Engineer: The target is a quinohemoprotein amine dehydrogenase alpha subunit domain-containing protein: MFDRIDYLRVLPEHGMARLGGDPGPHPKGYQQFEAVAYHNGPDKTPGTADDIELGAVPVQWAIEEHIATLNDDDVRFVGSIDQKGFFTPNIEGPNPERRGNGNNYGDVNVVATYSGQGAERPVQARSRLIVTIPLYVIWQQQEVLPQR

The starting antibody Fv is: VH: DVQLQESGPSLVKPSQTLSLTCSVTGDSITSLFWSWIRKFPGNRLEYMGYVLSPGIAGYNPSLKSRISITRDTSKNQYYLDLNSVTTEDTATYYCANLTLDYWGQGTLVTVSA VL: DIVLTQSPATLSVTPGNSVSLSCRASQSVSSYLHWYQQKSHESPRLLIKYASILESGIPSRFRGRGRGTRFRLSINSVETEDFGMYFCQQSDIYPLTFGGGTKLEIK

In silico complex, binder last:
């Protein structure tokens, strides 16, 4: 019997990926996400010192527009996340399918949904993901390569 | 449409901090990188840096000891602070988006005693 | 830093004629070279991105070409509104840099 899952956190809470790969000169910068489940503990209050970290759990992964009311199409172009939480960014460069031959950059929410044991209803959590052009990521973030 | 507008003092004394504001309309500053560029007399352009979020900014190495770029998402504004200015910092200052396809109108800042 | 050398510094042309502006990079910038126009008392305006992609709303008389270290901006049948400064800018290697500009003026 599993412990009750009260909420999730998606880590990192501020993800970053980098467009790249063939045929361009810059490698892709990938982002792995993890969904960590929590139990509120005796005081039943989320985010308190008595919360219990239950560890990483398998979830359904998706991406959605970061600001839902904006007329934004980032989800179509930035890349994709697999069901292990691994985000693969798109190629870098002008995209004829995007308005004005726009590059594939943007920002999205990564959504984790848990519907397994210990949850009476689906539990969701989100992380912000910025998918940027190569120049800016080189300044701040070391590349993380997938272990396949 | 995205629009950017610079504001701040037009005259700053040497050794002081130059502080400018970029006001953004038509998009949220939380969704993109936001940049500062300056144009010196004689038509030389210099990319100064960008801000993405609190604690995440990138600066031209020529300026990194003097420059700070920050933002206030509640006001949809971002800011340039350039410390210890000299007359060589006299320029027209522009704010712009990530891909440099939207620019503000520019503001001339003169550094003089 | 990548140095972008634009030539000529000044180009005088009679409206209706065609011109070509040059931008040379100190090392390869792949196709990460962009062109801007700046008229008097205006902000820079993006014309061409990634060497050859015309920005939306820019007249088709503007054409870009090049890769690596050598780039050109062509203006077919120059119109009176085309006079002003033209800058190239690279985005391949940190920090971003601009060329010194070419002034296009009426002959």
């Amino acid at each position: 019997m599993f412990d009750r899952i009260d909420y999730l956190r998606v880590l990192p809470e501020h993800g970053m990926a980098r467009l790249g790969g063939d045929p361009g000169p810059h490698p892709k910068g990938y982002q792995q996400f993890e969904a960590v489940a929590y139990h509120n503990g005796p005081d039943k209050t989320p985010g308190t010192a008595d919360d219990i970290e239950l560890g990483a759990v398998p979830v359904q992964w998706a991406i959605e527009e970061h600001i839902a009311t904006l007329n934004d199409d980032d989800v179509r172009f930035v890349g994709s996340i697999d069901q292990k939480g691994f985000f693969t960014p798109n190629i870098e460069g002008p995209n004829p399918e995007r308005r004005g031959n726009g590059n594939n950059y943007g920002d999205v929410n990564v959504v984790a949904t848990y519907s397994g044991q210990g949850a009476e209803r689906p539990v969701q959590a989100r992380s912000r993901l910025i998918v940027t052009i190569p120049l800016y990521v080189i300044w701040q973030q070391q590349e993380v390569l997938p272990q396949r | 449409d995205v629009q950017l507008q610079e504001s701040g003092p037009s005259l700053v004394k040497p050794s002081q901090t130059l502080s400018l504001t970029c006001s953004v309309t038509g998009d949220s500053i939380t969704s993109l990188f936001w940049s500062w560029i300056r144009k010196f007399p004689g038509n030389r352009l210099e990319y100064m840096g960008y801000v993405l979020s609190p604690g995440i900014a990138g600066y031209n190495p020529s300026l990194k000891s003097r420059i700070s770029i920050t933002r206030d998402t509640s006001k949809n504004q971002y800011y340039l602070d350039l410390n210890s200015v000299t007359t060589e910092d006299t320029a027209t200052y522009y704010c712009a988006n990530l891909t440099l396809d939207y620019w503000g109108q520019g503001t001339l800042v003169t550094v003089s005693a | 830093d990548i140095v972008l050398t634009q030539s000529p510094a000044t180009l005088s042309v009679t409206p209706g004629n065609s011109v070509s502006l040059s931008c040379r990079a100190s090392q390869s910038v792949s196709s990460y070279l962009h062109w801007y126009q700046q008229k008097s008392h205006e902000s820079p305006r993006l014309l061409i991105k990634y060497a050859s992609i015309l920005e939306s709303g820019i007249p088709s008389r503007f054409r870009g070409r090049g890769r690596g270290t050598r780039f050109r901006l062509s203006i077919n049948s120059v119109e009176t509104e085309d006079f002003g400064m033209y800058f190239c800018q690279q985005s391949d290697i940190y920090p971003l840099t601009f060329g010194g500009g070419t002034k296009l003026e009426i002959k």

Where does it sit?

Analyst: Across the target's Pro25 and His26, Glu92 to Asp107, and Arg128 to Tyr136. Numbering runs sequentially along each chain, with antibody residues marked VH or VL and all others belonging to the target. All structures and binding effects here are predictions, not laboratory measurements.

Engineer: The first step makes VH Thr30 to Ser, VL Ile53 to Glu, VL Ser91 to Gly and VL Tyr94 to Phe. The threonine's backbone hydrogen-bonds to Arg128, the isoleucine meets Asn101, and the other two lie by Leu135.

Analyst: The set is predicted to be tolerated, without gain, so the start stands. In a shifted pose, VH Ser30 rests on Tyr105 and VL Glu53 bonds to Asn101, perhaps offsetting the lost Arg128 bond.

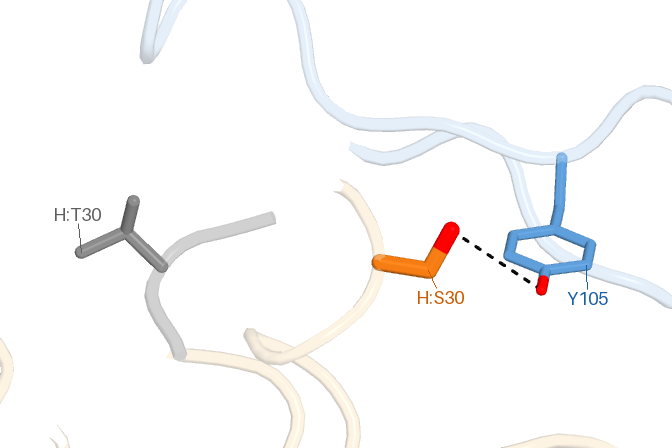
VH Thr30 to Ser near Tyr105, with the old binder laid onto the new pose (old side chain gray, new orange, target blue). Here and below, any dashes link polar atoms that lie close in one sampled model; the text goes by what most predictions agree on, which may be fewer bonds.

Engineer: What about VH Thr99 to Glu, VL Ile53 to Leu and VL Asp92 to Tyr? They contact Tyr105, Asn101 and His26, respectively.

Analyst: These are predicted to improve binding, giving the best design so far, which we build on. VH Glu99 hydrogen-bonds to Tyr105, VL Leu53 adds Pro94, and VL Tyr92 lies against Pro25 while its backbone bonds to His26. Aromatic rings pack well on proline, but any of the three could be responsible.

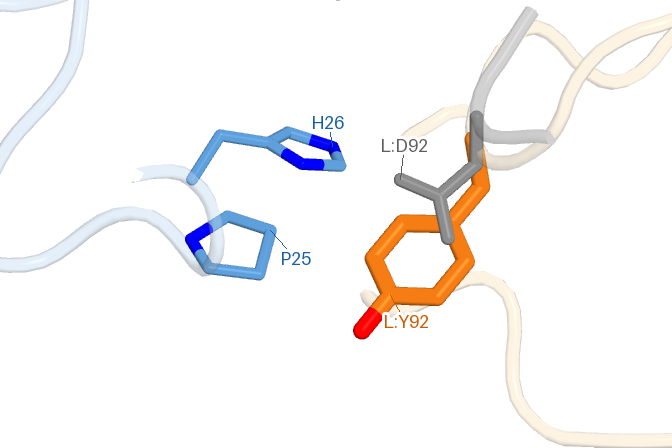
VL Asp92 to Tyr, beside Pro25 and His26.

Engineer: Next come VH Ser31 to Arg, VH Leu32 to Ser and VL Tyr94 to Gly. The serine grazes Asp72, the leucine meets Tyr105, and the tyrosine Leu135.

Analyst: They are predicted to be tolerated, no more, and are not kept. The pose moves and VH Arg31 forms salt bridges with Asp72 and Asp74. Nearby Arg98 and reduced packing at the other two positions may cancel that benefit.

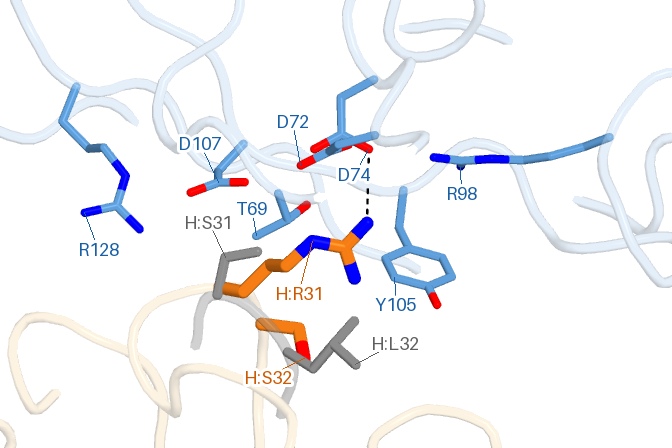
VH Ser31 to Arg and VH Leu32 to Ser, with Asp72, Asp74, Arg98 and Tyr105.

Engineer: And VH Ser31 to Asn, VL Tyr50 to Phe and VL Ile93 to Leu? The tyrosine touches Pro94 and bonds to Asn103, while the others make only glancing contact.

Analyst: Predicted binding is about unchanged, so nothing carries forward. VL Phe50 keeps Pro94 but lacks the hydroxyl for Asn103. A shift brings VH against Trp139, possibly compensating.

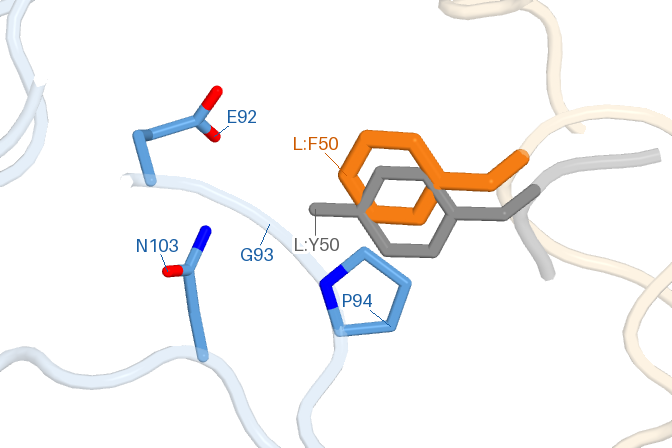
VL Tyr50 to Phe, near Pro94 and Asn103.

Engineer: Take VH Thr30 to Met, VH Leu32 to Arg and VH Phe33 to Trp. The threonine now has no stable partner, the leucine meets Tyr105, and the phenylalanine Thr132 and Tyr136.

Analyst: This step is predicted to be damaging. VH Met30 reaches Ile67, but VH Arg32 approaches Arg99, inviting repulsion. VH Trp33 spreads toward Tyr105 and leaves Tyr136, so its bulk may contribute to the shifted pose.

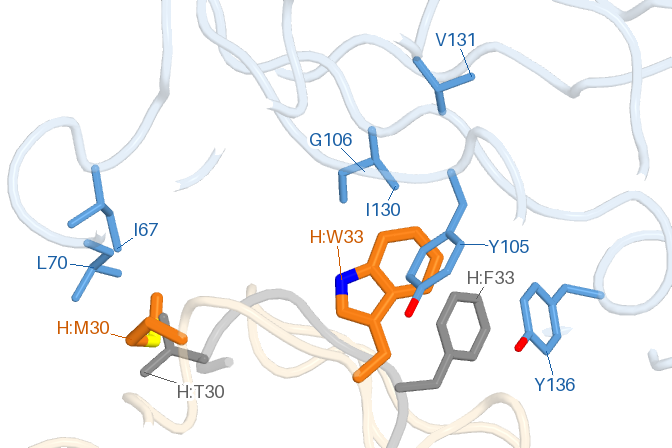
VH Phe33 to Trp and VH Thr30 to Met, with Ile67, Tyr105, Ile130 and Tyr136.

Engineer: Suppose we make VH Leu98 to Ile, VL Tyr50 to Ile and VL Tyr92 to Trp. The leucine touches Tyr105, Ile133 and Tyr136, and the tyrosines bond to Asn103 and His26.

Analyst: The trio is predicted to impair binding. VH Ile98 keeps the same partners, whereas both VL hydrogen bonds disappear. The Asn103 bond proved dispensable earlier, so losing the ring against Pro94 may matter more.

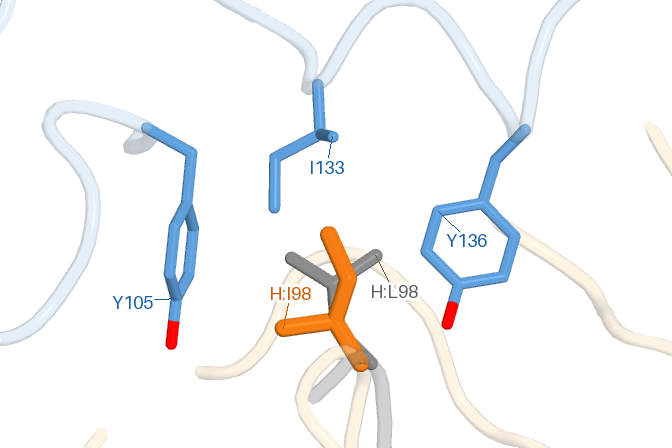
VH Leu98 to Ile, among Tyr105, Ile133 and Tyr136.

Engineer: How about VH Ser28 to Tyr, VH Phe33 to Ile, VH Ile56 to Leu and VL Lys49 to Val? The VH residues touch Thr69, Thr132 with Tyr136, and Met16. The lysine bonds to the Gly100 and Asn101 backbone.

Analyst: The predicted effect is damaging. VH Leu56 retains Met16, but VH Tyr28 loses Thr69, VH Ile33 loses Thr132, and VL Val49 disengages. Valine has no amine for backbone carbonyls, one plausible cost.

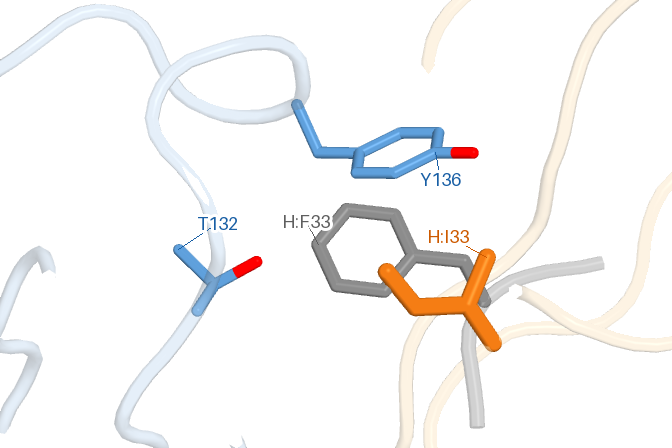
VH Phe33 to Ile, with Thr132 and Tyr136.

Engineer: Consider VH Ser53 to Arg, near Ile130; VH Leu98 to Arg, between Tyr105 and Tyr136; and VL Tyr32 to Glu, where the tyrosine meets Pro25 and bonds to Glu92.

Analyst: Together they are predicted to impair binding. VH Arg53 pairs with Asp107 but neighbours Arg128, VH Arg98 loses Tyr105, and VL Glu32 faces Glu92. Like charges probably outweigh the salt bridge.

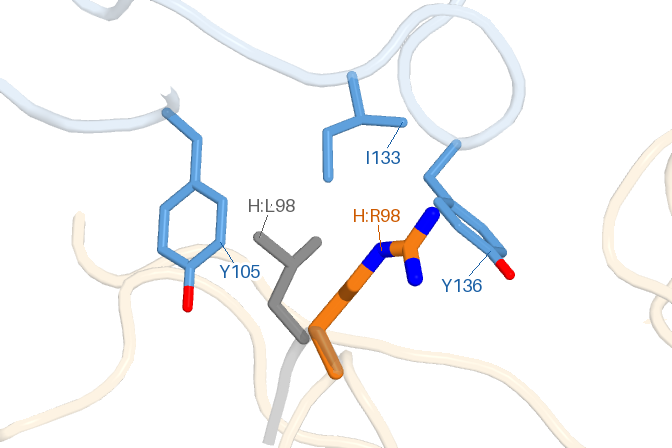
VH Leu98 to Arg, with Tyr105, Ile133 and Tyr136.

Engineer: Now VL Lys49 to Arg, VL Tyr50 to Ile, VL Ser91 to Asn and VL Tyr92 to Trp. In order, they lie by Gly100, Pro94, Leu135 and Pro25.

Analyst: This is predicted to be severely damaging. No reliable pose emerges, so contacts cannot explain it.

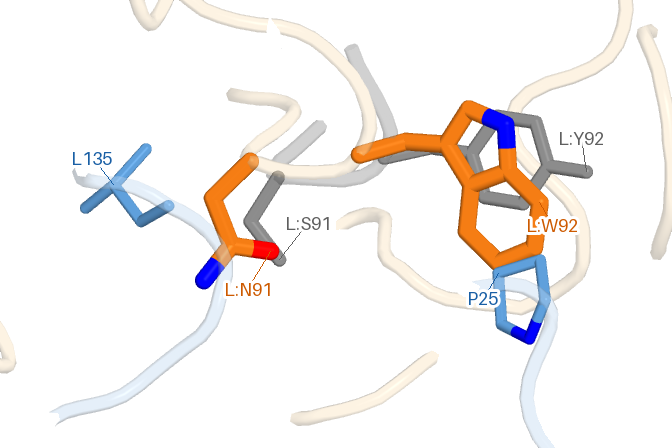
VL Tyr92 to Trp and VL Ser91 to Asn, with Pro25 and Leu135.

Engineer: What of VH Leu32 to Ala, VH Phe33 to Trp, VH Tyr50 to Trp and VL Leu96 to Tyr? The first touches Tyr105, the middle two Tyr136, and the last Leu135.

Analyst: They are predicted to impair binding. The pose shifts, VH Ala32 loses contact, both tryptophans leave Tyr136, and VL Tyr96 merely brushes Ile133. The larger rings may fit poorly around this helix.

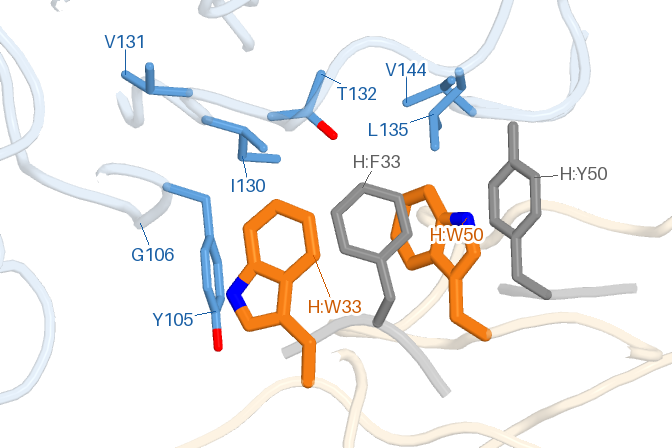
VH Phe33 to Trp and VH Tyr50 to Trp, with Tyr105, Ile130, Thr132 and Leu135.

Engineer: Are VH Glu99 to Asp, VL Leu53 to Ile and VL Tyr94 to Phe interchangeable with the originals? Those contact Tyr105, Pro94 with Asn101, and Leu135.

Analyst: Although conservative, the set is predicted to be damaging. As the pose moves, VH Asp99 loses the Tyr105 hydrogen bond, VL Ile53 loses Asn101, and VL Phe94 leaves Leu135. Aspartate may be too short.

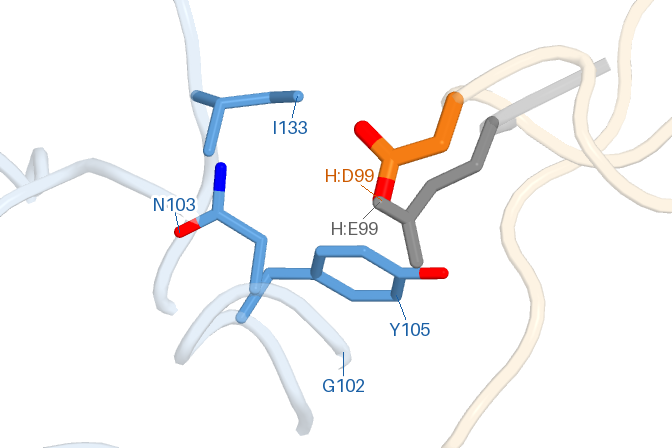
VH Glu99 to Asp, near Asn103, Tyr105 and Ile133.

Engineer: Then VH Ile56 to Thr, VH Leu98 to Trp, VH Glu99 to Ile and VL Tyr94 to Ile? The first meets Met16, the middle pair Tyr105, and the last Leu135.

Analyst: These substitutions are predicted to impair binding. VH Trp98 adds Thr132 and VL Ile94 keeps Leu135, but VH Thr56 loses Met16 and VH Ile99 scarcely reaches Tyr105. The displaced pose may miss glutamate's polar tip.

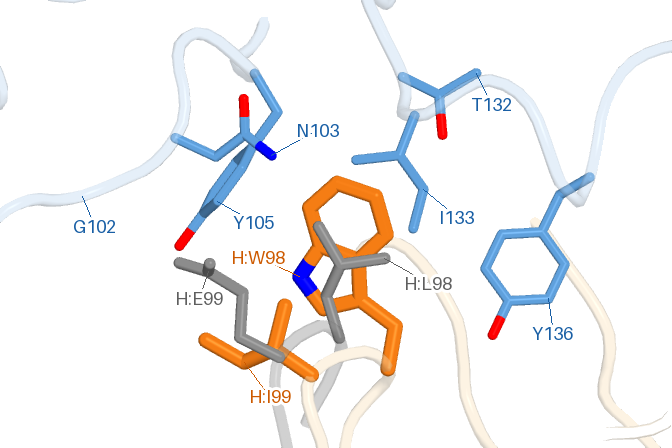
VH Leu98 to Trp and VH Glu99 to Ile, with Tyr105, Thr132, Ile133 and Tyr136.

Engineer: Another step makes VH Ile56 to Leu, VH Glu99 to Gly and VL Leu96 to Ala, at Met16, Tyr105 and Leu135.

Analyst: It is predicted to impair binding heavily. The pose changes, VH Leu56 only skims Met16, VH Gly99 abandons Tyr105, and VL Ala96 moves to Tyr136. Removing two side chains probably undermines the middle of the interface.

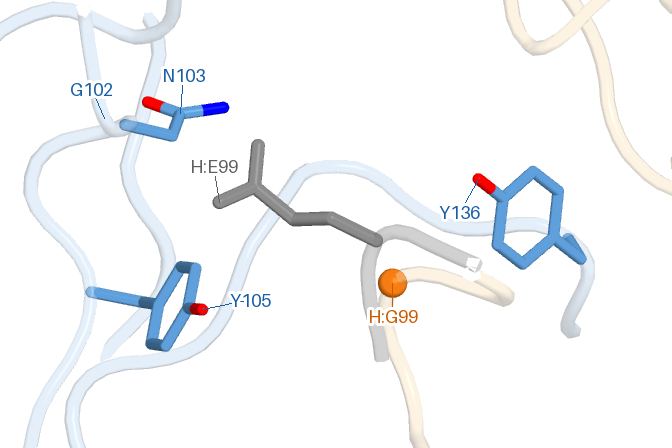
VH Glu99 to Gly, with Asn103, Tyr105 and Tyr136.

Engineer: What about VH Ile29 to Val, VH Leu32 to Gly, VH Trp34 to Leu and VL Ser31 to Arg? Only VH Leu32 has a steady partner, Tyr105.

Analyst: This combination is predicted to be advantageous and becomes the best design so far. VH Val29 meets Arg99 and its backbone bonds to Tyr105, while the other three make no stable contact. VH Ser31 gains Asp74 and Tyr105, though VH Glu99 loses its Tyr105 bond. Smaller residues may let CDR-H1 settle differently, but no substitution is isolated.

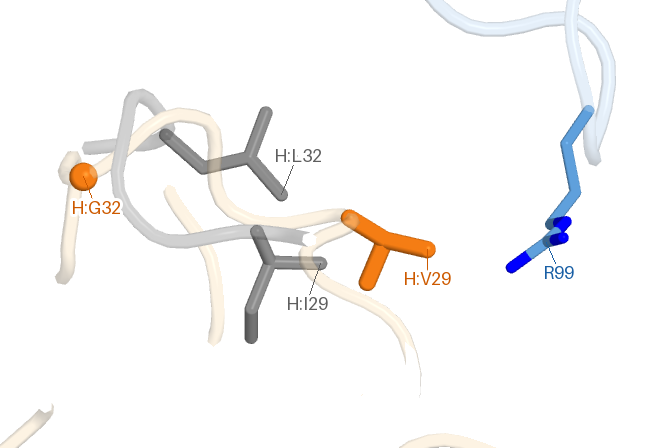
VH Ile29 to Val and VH Leu32 to Gly near Arg99, with the old binder laid onto the new pose.

Engineer: From there, take VH Ser31 to Arg, VL Tyr50 to Arg, VL Tyr92 to Gly and VL Tyr94 to Trp. The serine bonds to Asp74, and the tyrosines cover Pro94, Pro25 and Leu135.

Analyst: The change is predicted to be damaging. VH Arg31 bonds to Tyr105 but loses Asp74 and crowds Arg98. VL Arg50 gains a Glu92 salt bridge, apparently too little when VL Gly92 leaves Pro25 and VL Trp94 hardly meets Leu135.

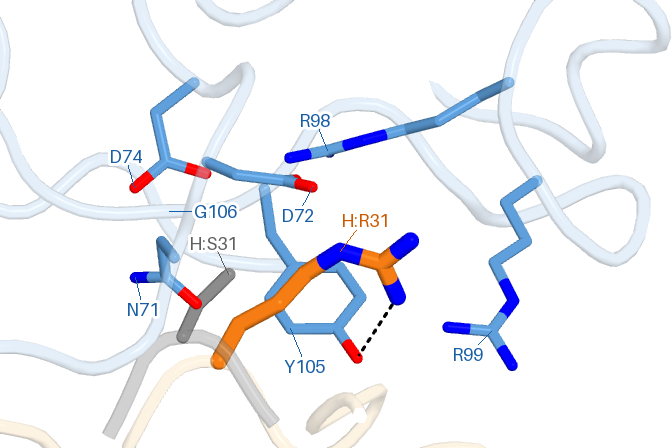
VH Ser31 to Arg, with Asp74, Arg98 and Tyr105.

Engineer: Which design is best overall?

Analyst: The one carrying VH Val29, Gly32, Leu34 and Glu99 with VL Arg31, Leu53 and Tyr92. It is predicted to bind far better than the start, with moderate confidence in the interface: VH: DVQLQESGPSLVKPSQTLSLTCSVTGDSVTSGFLSWIRKFPGNRLEYMGYVLSPGIAGYNPSLKSRISITRDTSKNQYYLDLNSVTTEDTATYYCANLELDYWGQGTLVTVSA VL: DIVLTQSPATLSVTPGNSVSLSCRASQSVSRYLHWYQQKSHESPRLLIKYASLLESGIPSRFRGRGRGTRFRLSINSVETEDFGMYFCQQSYIYPLTFGGGTKLEIK

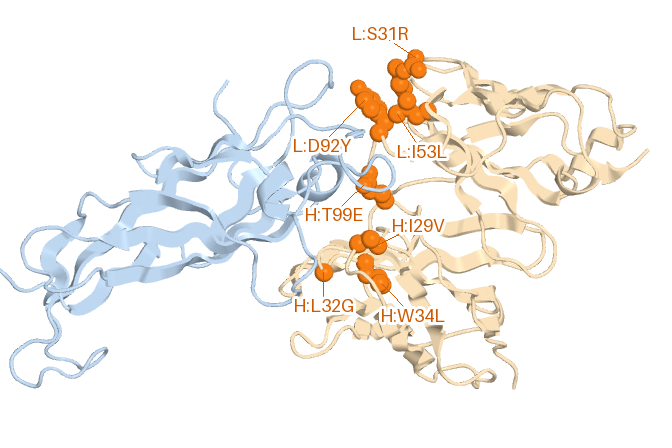
The final complex, target pale blue and binder pale orange, with changed side chains as orange spheres.

Engineer: So what does this target want?

Analyst: The predictions favor surrounding Tyr105 with a compact CDR-H1, VH Phe33, VH Leu98 and a long, polar VH Glu99, which finally bonds to the Asn103 backbone. VH Tyr50, VH Leu98, VL Tyr94 and VL Leu96 provide hydrophobic packing around Leu135 and Tyr136. Tyrosines at VL 32, 50 and 92 cover Pro25 and Pro94, the first two also bonding to Glu92, while VL Lys49 holds the Gly100 and Asn101 backbone.

Since substitutions came in groups, the cautions are inferences. Avoid tryptophan at VH 33, shortening VH Glu99, acid beside Glu92, and arginines whose salt bridges also bring them near the target's own arginines.